# Mutations in a nanobody designed against YwnH

The target was the putative phosphinothricin acetyltransferase YwnH.

Target sequence: MTLRLAEHRDLEAVVAIYNSTIASRMVTADTEPVTPEDRMEWFSGHTESRPLYVAEDENGNVAAWISFETFYGRPAYNKTAEVSIYIDEACRGKGVGSYLLQEALRIAPNLGIRSLMAFIFGHNKPSLKLFEKHGFAEWGLFPGIAEMDGKRYDLKILGRELS

Starting nanobody (numbered sequentially along the chain): QVQLVESGGGLVQAGGSLRLSCAASGFTFSKAAAYWYRQAPGKEREWVAAITSSGSYIRYADSVKGRFTISRDNAKNTVYLQMNSLKPEDTAVYYCNVVSYLSFARSLEYWGQGTQVTVSA

Co-folded model of the target and the binder:
């Protein structure tokens, strides 16, 4: 896979990859697909310091993305960011997650980030294991705060300091 | 303390025009996307138009494209919907919706109470 900065033409692919993860109930609290119009603002709000990357497969198709988000936007948090990694369901289980997380960890210090955080459901064991393998630790737990299909789920905050 | 107040609705003849406004207070409007939705009697609420916080991207539902124009004035914390060539099918309650994104999956969302638009034959 080849990582590059997202361009406007990638919006539909970015949304489609996110929507591919909804059915599992493992990744997102959204239970219905979102539209490109719903995320135009989120997409266009990325900057050099908080970028959006897309990962292209060997055929040039966008198959995954990495986003860096500002945490709260208060000056005291300027060196803290949230990272999100989304992989098309068809591409899961091929070492893609580890590659993308390694790339995020390589990129983040150059963005002035000291603390990197991820919000992961407590039942999403594959993602928890992936992040823990790369030096993330549990910094927070919100017990039972997500409800999907009549069931309650924990939300975990995993965090890592960067040199 | 957050308020979205729609205005500009009313009764109009087919082929006529109306301009809806949505005035926002109690949050940072200039960093929020704005949307118009409508709901006709007995129907589900449907999306009409969207504009990004900067105004750099604008989208319309196919049913209103070419007849409706969304715009915003961030200095006045207001989003507008100019509705031209109105049809009886445009009769609905029109709702203002604003959204600030913290991440792809996390957002702050607010809705107005709606303004009635009635288009007579």
């Amino acid at each position: 896979m080849t990582l590059r900065l997202a361009e406007h033409r990638d919006l539909e692919a970015v949304v489609a990859i996110y929507n591919s993860t909804i059915a599992s109930r493992m990744v997102t609290a959204d239970t219905e697909p979102v539209t490109p119009e719903d995320r135009m603002e989120w997409f266009s709000g990325h900057t050099e310091s908080r970028p959006l990357y897309v990962a292209e497969d060997e055929n040039g198709n966008v198959a995954a993305w990495i986003s860096f988000e500002t945490f709260y936007g208060r000056p005291a948090y300027n060196k803290t960011a949230e990272v999100s990694i989304y992989i098309d369901e068809a591409c899961r289980g091929k070492g893609v997650g580890s590659y993308l997380l390694q790339e995020a960890l390589r990129i983040a210090p150059n963005l002035g980030i000291r603390s990197l955080m991820a919000f992961i459901f407590g039942h999403n064991k594959p993602s928890l294991k992936l992040f823990e393998k790369h030096g993330f630790a549990e910094w927070g737990l919100f017990p039972g705060i997500a409800e999907m299909d009549g069931k309650r789920y924990d939300l975990k905050i995993l965090g890592r300091e960067l040199s | 303390q957050v308020q979205l107040v729609e205005s500009g609705g009313g009764l109009v003849q087919a082929g006529g025009s109306l301009r809806l406004s949505c005035a926002a207070s109690g949050f940072t409007f200039s960093k929020a996307a704005a949307y118009w939705y409508r709901q006709a009697p007995g129907k589900e609420r449907e999306w009409v138009a969207a504009i990004t916080s900067s105004g750099s991207y604008i989208r319309y539902a196919d049913s209103v494209k070419g007849r409706f124009t969304i715009s915003r004035d961030n200095a006045k914390n207001t989003v507008y919907l100019q509705m031209n060539s109105l049809k009886p099918e445009d009769t609905a309650v029109y709702y203002c919706n604003v959204v600030s994104y913290l991440s792809f999956a996390r957002s702050l969302e607010y809705w107005g109470q709606g303004t009635q638009v009635t288009v007579s034959a």

All structures and binding effects were computed rather than measured, and could be mistaken.

## L102P

The binder was altered by L102P, and its predicted grip on the target was greatly loosened. Leu102 in CDR3 had only grazed target Glu69 and Thr70, yet the mutant could not be placed reliably. Proline may have distorted the loop at this position.

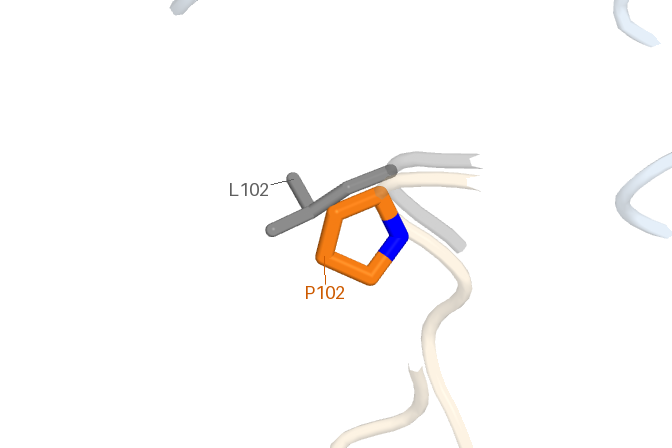
L102P, with no target residue near enough to draw; close-ups show old side chains in gray, new ones in orange and target residues in blue. The close-ups each come from a single predicted structure, whose polar contacts are dashed; the description keeps to bonds found in a majority of the models.

## K31L/R59K/S103R/F104Y

K31L/R59K/S103R/F104Y yielded a much looser predicted binder, with no dependable binding mode. Among the residues replaced, CDR3 Phe104 had nestled against target Val15, Tyr18, Val34, Arg39, Trp42 and Trp65. A hydroxyl might suit that largely nonpolar pocket poorly, but no single mutation could be blamed.

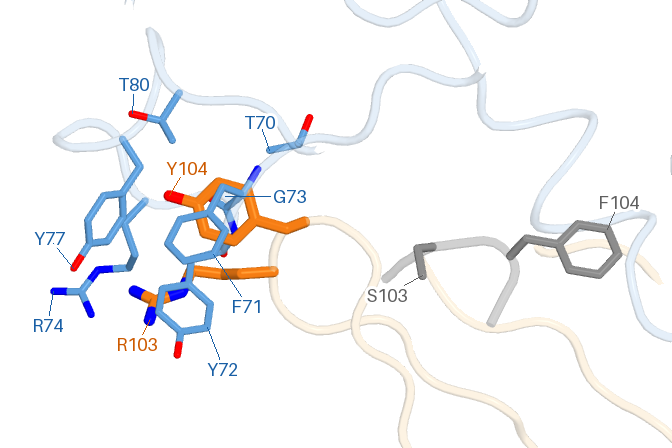
F104Y and S103R, overlaid on the earlier pose near target Thr70, Phe71, Tyr72 and Arg74.

## Y57Q

Y57Q was predicted to enhance affinity and became the baseline. In CDR2, Tyr57 had rested against target His8, Met40 and Ser44, whereas Gln57 kept only Met40. Nearby, binder Arg59 gained salt bridges to target Glu12 and Glu37, suggesting that removing the ring let the arginine reach these acids more effectively.

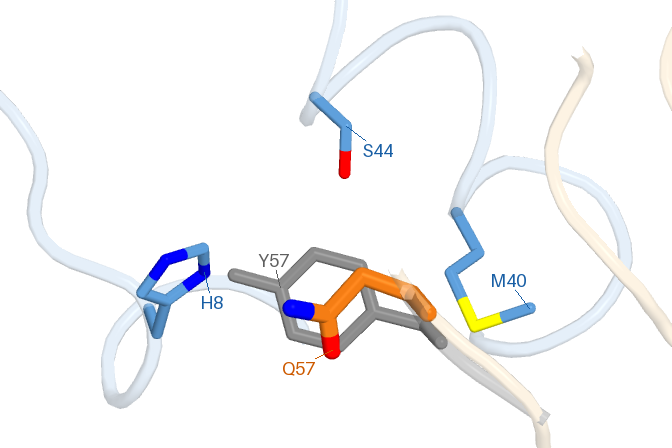
Y57Q beside target His8, Met40 and Ser44.

## A33N/T52H/R59N/S103Y

The binder was altered by A33N/T52H/R59N/S103Y, which sharply weakened its modelled grip and left its placement uncertain. Small residues at binder positions 33, 52 and 103 had met target Glu41, Met40 and Glu69, respectively. Crowding there, or loss of the charge on binder Arg59, could have been responsible.

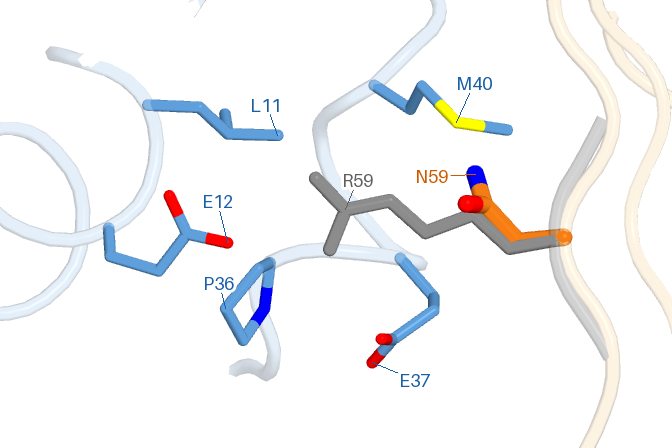
R59N, overlaid on the earlier pose near target Glu12, Glu37 and Met40.

## R106Y

R106Y gave a looser predicted binder. Arg106 in CDR3 had formed a salt bridge with target Glu82 and leaned on Phe119, while the uncharged tyrosine made no lasting contact. Binder Tyr35 also lost its hold on target Asp38, and binder Arg59 its bridge to Glu37, so the arginine may have helped seat the wider interface.

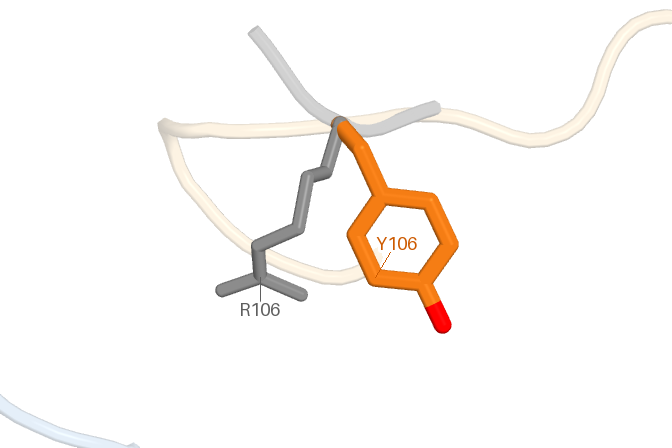
R106Y, with the old binder overlaid on the new pose and no target residue near enough to draw.

## T52G/R59K/L102K/R106K

T52G/R59K/L102K/R106K was predicted to reduce affinity greatly, and no credible complex emerged. Lysine kept the charge of both binder arginines but lacked their reach and forked hydrogen-bonding group, while glycine removed the side chain that met target Met40. These effects could not be separated from that of L102K.

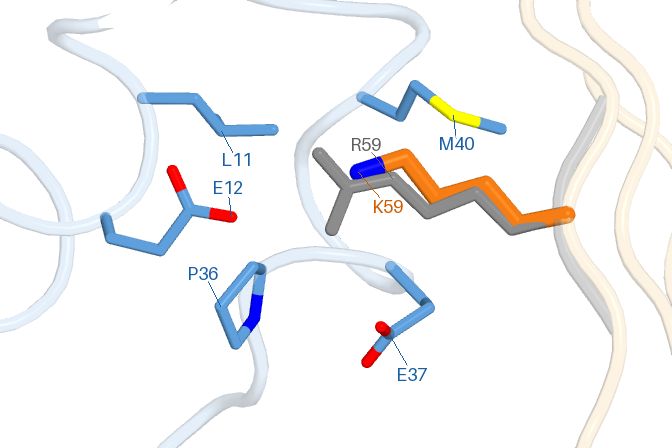
R59K, overlaid on the earlier pose near target Glu12, Glu37 and Met40.

## I58V/L102F/S103P/F104G

With I58V/L102F/S103P/F104G, the predicted grip became much looser and the binding mode indeterminate. Binder Ile58 and Leu102 had made little or no contact, whereas Phe104 had filled the pocket at target Tyr18, Trp42 and Trp65. Emptying it was a plausible cause, although Pro103 could also have reshaped CDR3.

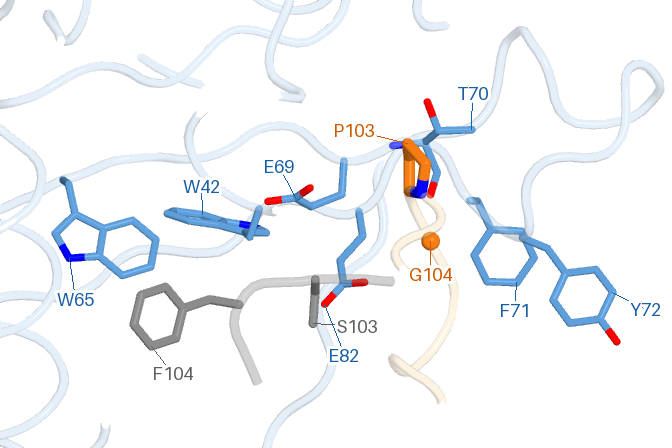
F104G and S103P, overlaid on the earlier pose near target Trp42, Trp65, Glu69 and Glu82.

## A33G/Q57D/L102F/A105D

A33G/Q57D/L102F/A105D yielded a tighter predicted binder and was carried forward as the baseline. Binder Asp57 hydrogen-bonded to target His8 and still lay against Met40, which binder Ala50 now also contacted. Gly33 in CDR1 had less contact with target Glu41 than alanine had, and Phe102 remained peripheral. In CDR3, Asp105 traded close packing on target Tyr18 for light contact with it and with Thr28, Asp30, Arg39 and Tyr86. The new hydrogen bond may have helped, but the gain belonged to the set.

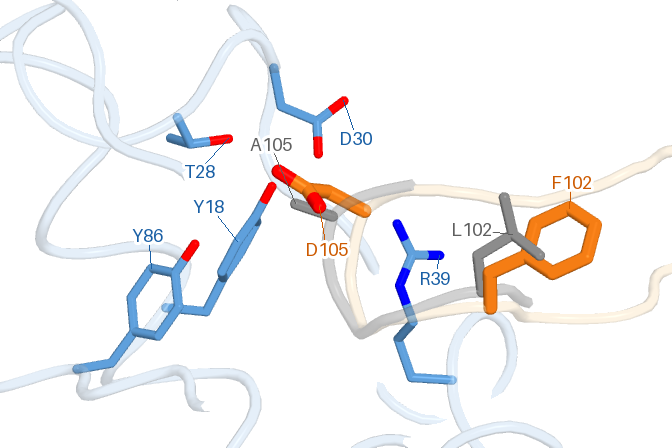
A105D and L102F, with target Tyr18, Thr28, Asp30, Arg39 and Tyr86.

## V99Y

V99Y was predicted to reduce affinity substantially. Valine and tyrosine at this CDR3 position both merely brushed target Glu41, so the contacts did not explain the loss.

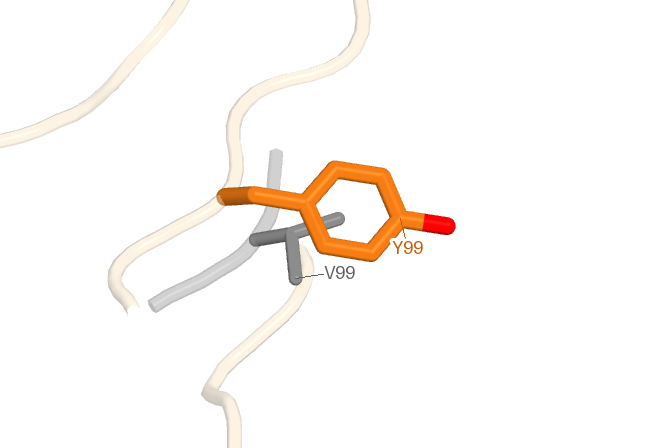
V99Y, with no target residue near enough to draw.

## F104M

The binder was altered by F104M, and its modelled grip stayed about the same, so the baseline kept Phe104. Methionine lost target Val34 but retained the other pocket contacts and the backbone hydrogen bond to Arg39. The pocket apparently did not require an aromatic ring.

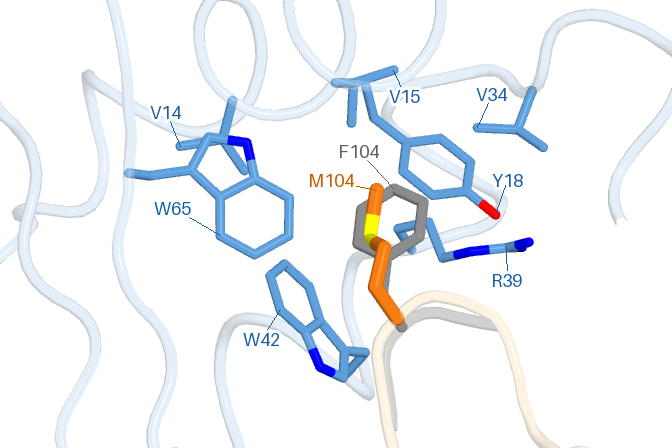
F104M among target Val15, Tyr18, Val34, Arg39, Trp42 and Trp65.

## G33N/A50K/R59Y/D105E

G33N/A50K/R59Y/D105E produced a far looser predicted binder that could not be positioned with confidence. It put a long, charged residue where binder Ala50 had met target Met40, removed the charge facing target Glu12 and Glu37, and enlarged binder positions 33 and 105. Any of these might have contributed.

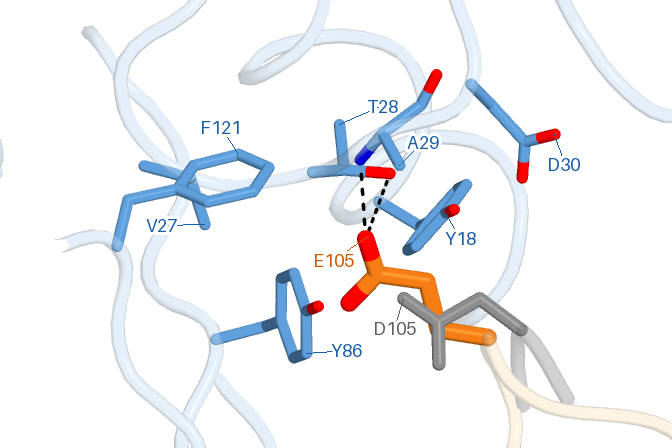
D105E near target Tyr18, Thr28, Ala29, Asp30 and Tyr86.

## G33A/S56N/Y101F/S103L

G33A/S56N/Y101F/S103L was predicted to lower affinity greatly, leaving no reliable pose. Tyr101 in CDR3 had hydrogen-bonded to target Arg39 and the Asp38 backbone while lying against Arg39, Glu41 and Trp42. Phenylalanine lacked the hydroxyl, a likely cost, although this mutation was not tested alone.

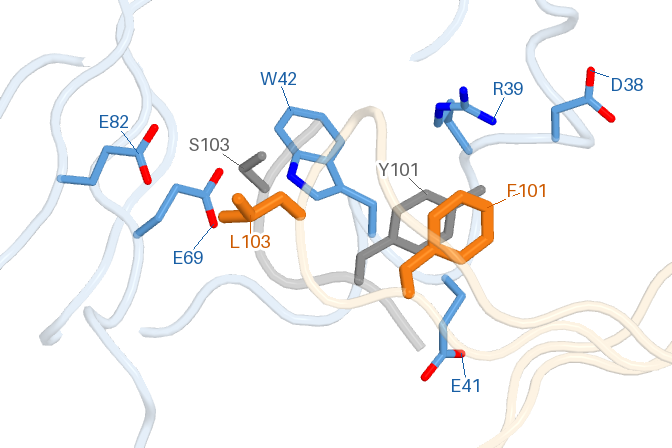
Y101F and S103L near target Asp38, Arg39, Glu41, Trp42 and Glu69.

## R59L

Introducing R59L loosened the predicted grip. Leucine still lay against target Glu37 and Met40 but could not form the salt bridges to Glu12 and Glu37. Binder Ala50 also lost target Met40, and a new hydrogen bond from binder Tyr37 to target Asp38 did not compensate. Nonpolar contact alone appeared insufficient here.

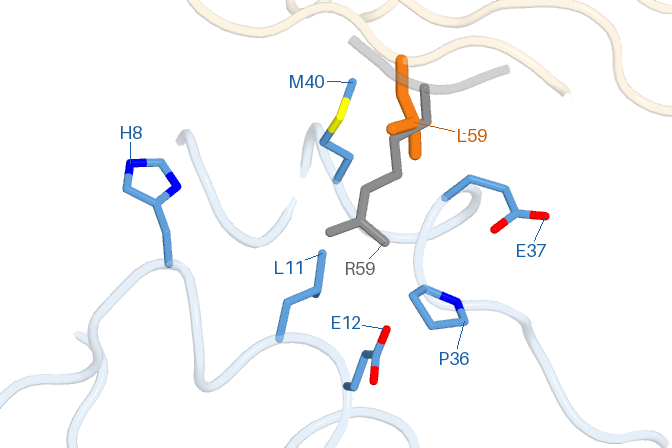
R59L beside target Glu12, Glu37 and Met40.

## F104P

F104P yielded a tighter predicted binder, which became the baseline. Proline kept contact with target Tyr18, Trp42 and Trp65 and the backbone hydrogen bond to Arg39, while exchanging Val15 and Val34 for Ser84 and Tyr86. Binder Asp105 gained hydrogen bonds to target Thr28 and the Ala29 backbone. Proline packs well against aromatic rings, and its rigidity may have positioned the neighboring aspartate.

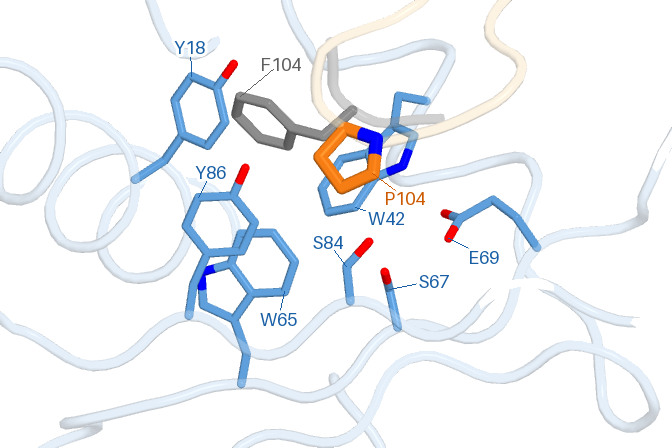
F104P among target Tyr18, Trp42, Trp65, Ser84 and Tyr86.

## I58T

I58T was predicted roughly to preserve affinity and was not retained. Both side chains at this CDR2 position only skimmed target Met40, consistent with a minor role.

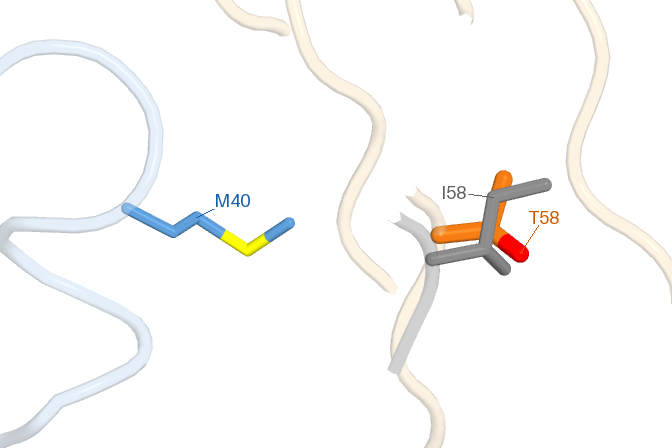
I58T beside target Met40.

## D105G

The binder was altered by D105G, and its computed grip was greatly loosened. Glycine lost the hydrogen bonds to target Thr28 and Ala29 and most of the contact with Tyr18, while binder Tyr101 slipped off target Glu41. The aspartate had probably anchored CDR3 to this target loop, and glycine may also have added flexibility.

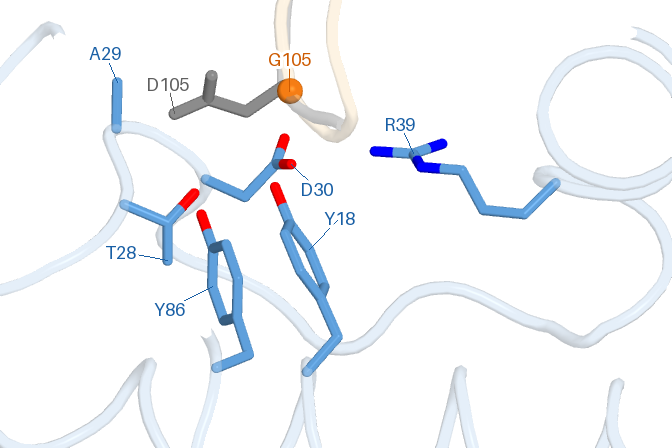
D105G near target Tyr18, Thr28, Ala29, Asp30 and Arg39.

## S103R

S103R gave a much looser predicted binder. Ser103 had lightly contacted target Trp42, Glu69 and Glu82, whereas arginine reached Phe119 and formed a salt bridge with Glu82. However, binder Arg106 lost its own bridge to Glu82, Asp105 its hydrogen bond to target Thr28, and Pro104 its contact with target Ser84. The new arginine seemed to compete for an occupied partner and displace the loop.

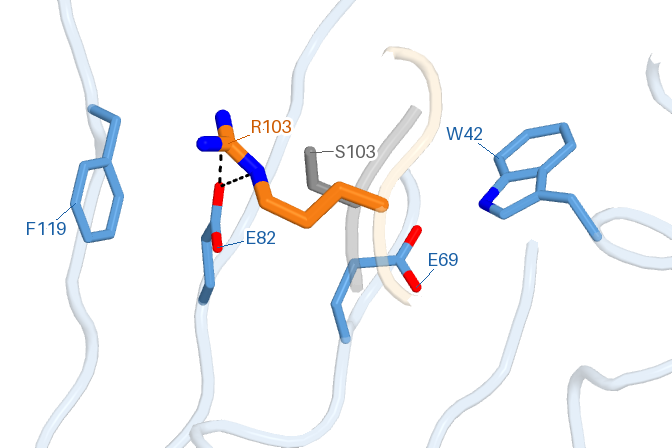
S103R near target Trp42, Glu69, Glu82 and Phe119.

## Final design and features favored by the predictions

The best design carried A33G/Y57D/L102F/F104P/A105D. It was predicted to bind far better than the starting nanobody, with a confidently modelled interface.

Final sequence: QVQLVESGGGLVQAGGSLRLSCAASGFTFSKAGAYWYRQAPGKEREWVAAITSSGSDIRYADSVKGRFTISRDNAKNTVYLQMNSLKPEDTAVYYCNVVSYFSPDRSLEYWGQGTQVTVSA

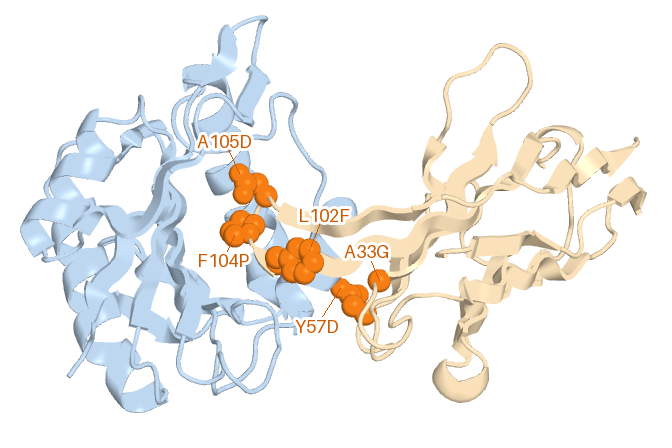
The final complex, with the target in pale blue, the binder in pale orange and the mutated side chains as orange spheres.

On the target's Glu37–Trp42 helix, the predictions favored a mix of hydrogen bonding and close packing. Binder Tyr35, Ser53 and Tyr101 supplied hydrogen bonds, framework Trp47 lay against target Glu37, and binder Ala50, Thr52 and Asp57 gathered around target Met40. A polar residue smaller than tyrosine was preferred at position 57.

In CDR3, the models favored a nonpolar residue at 104 against target Tyr18, Trp42 and Trp65, with proline ahead of phenylalanine and methionine. Beside it, Asp105 accepted hydrogen bonds from target Thr28 and Ala29. Two binder arginines completed the interface, Arg59 pairing with target Glu12 and Glu37, and Arg106 with target Glu82.

The predictions argued against uncharged replacements for either arginine, glycine at 105, proline at 102, tyrosine at 99 and a competing arginine at 103. Even lightly contacting CDR3 positions were therefore sensitive, and a new salt bridge did not help when it displaced existing interactions.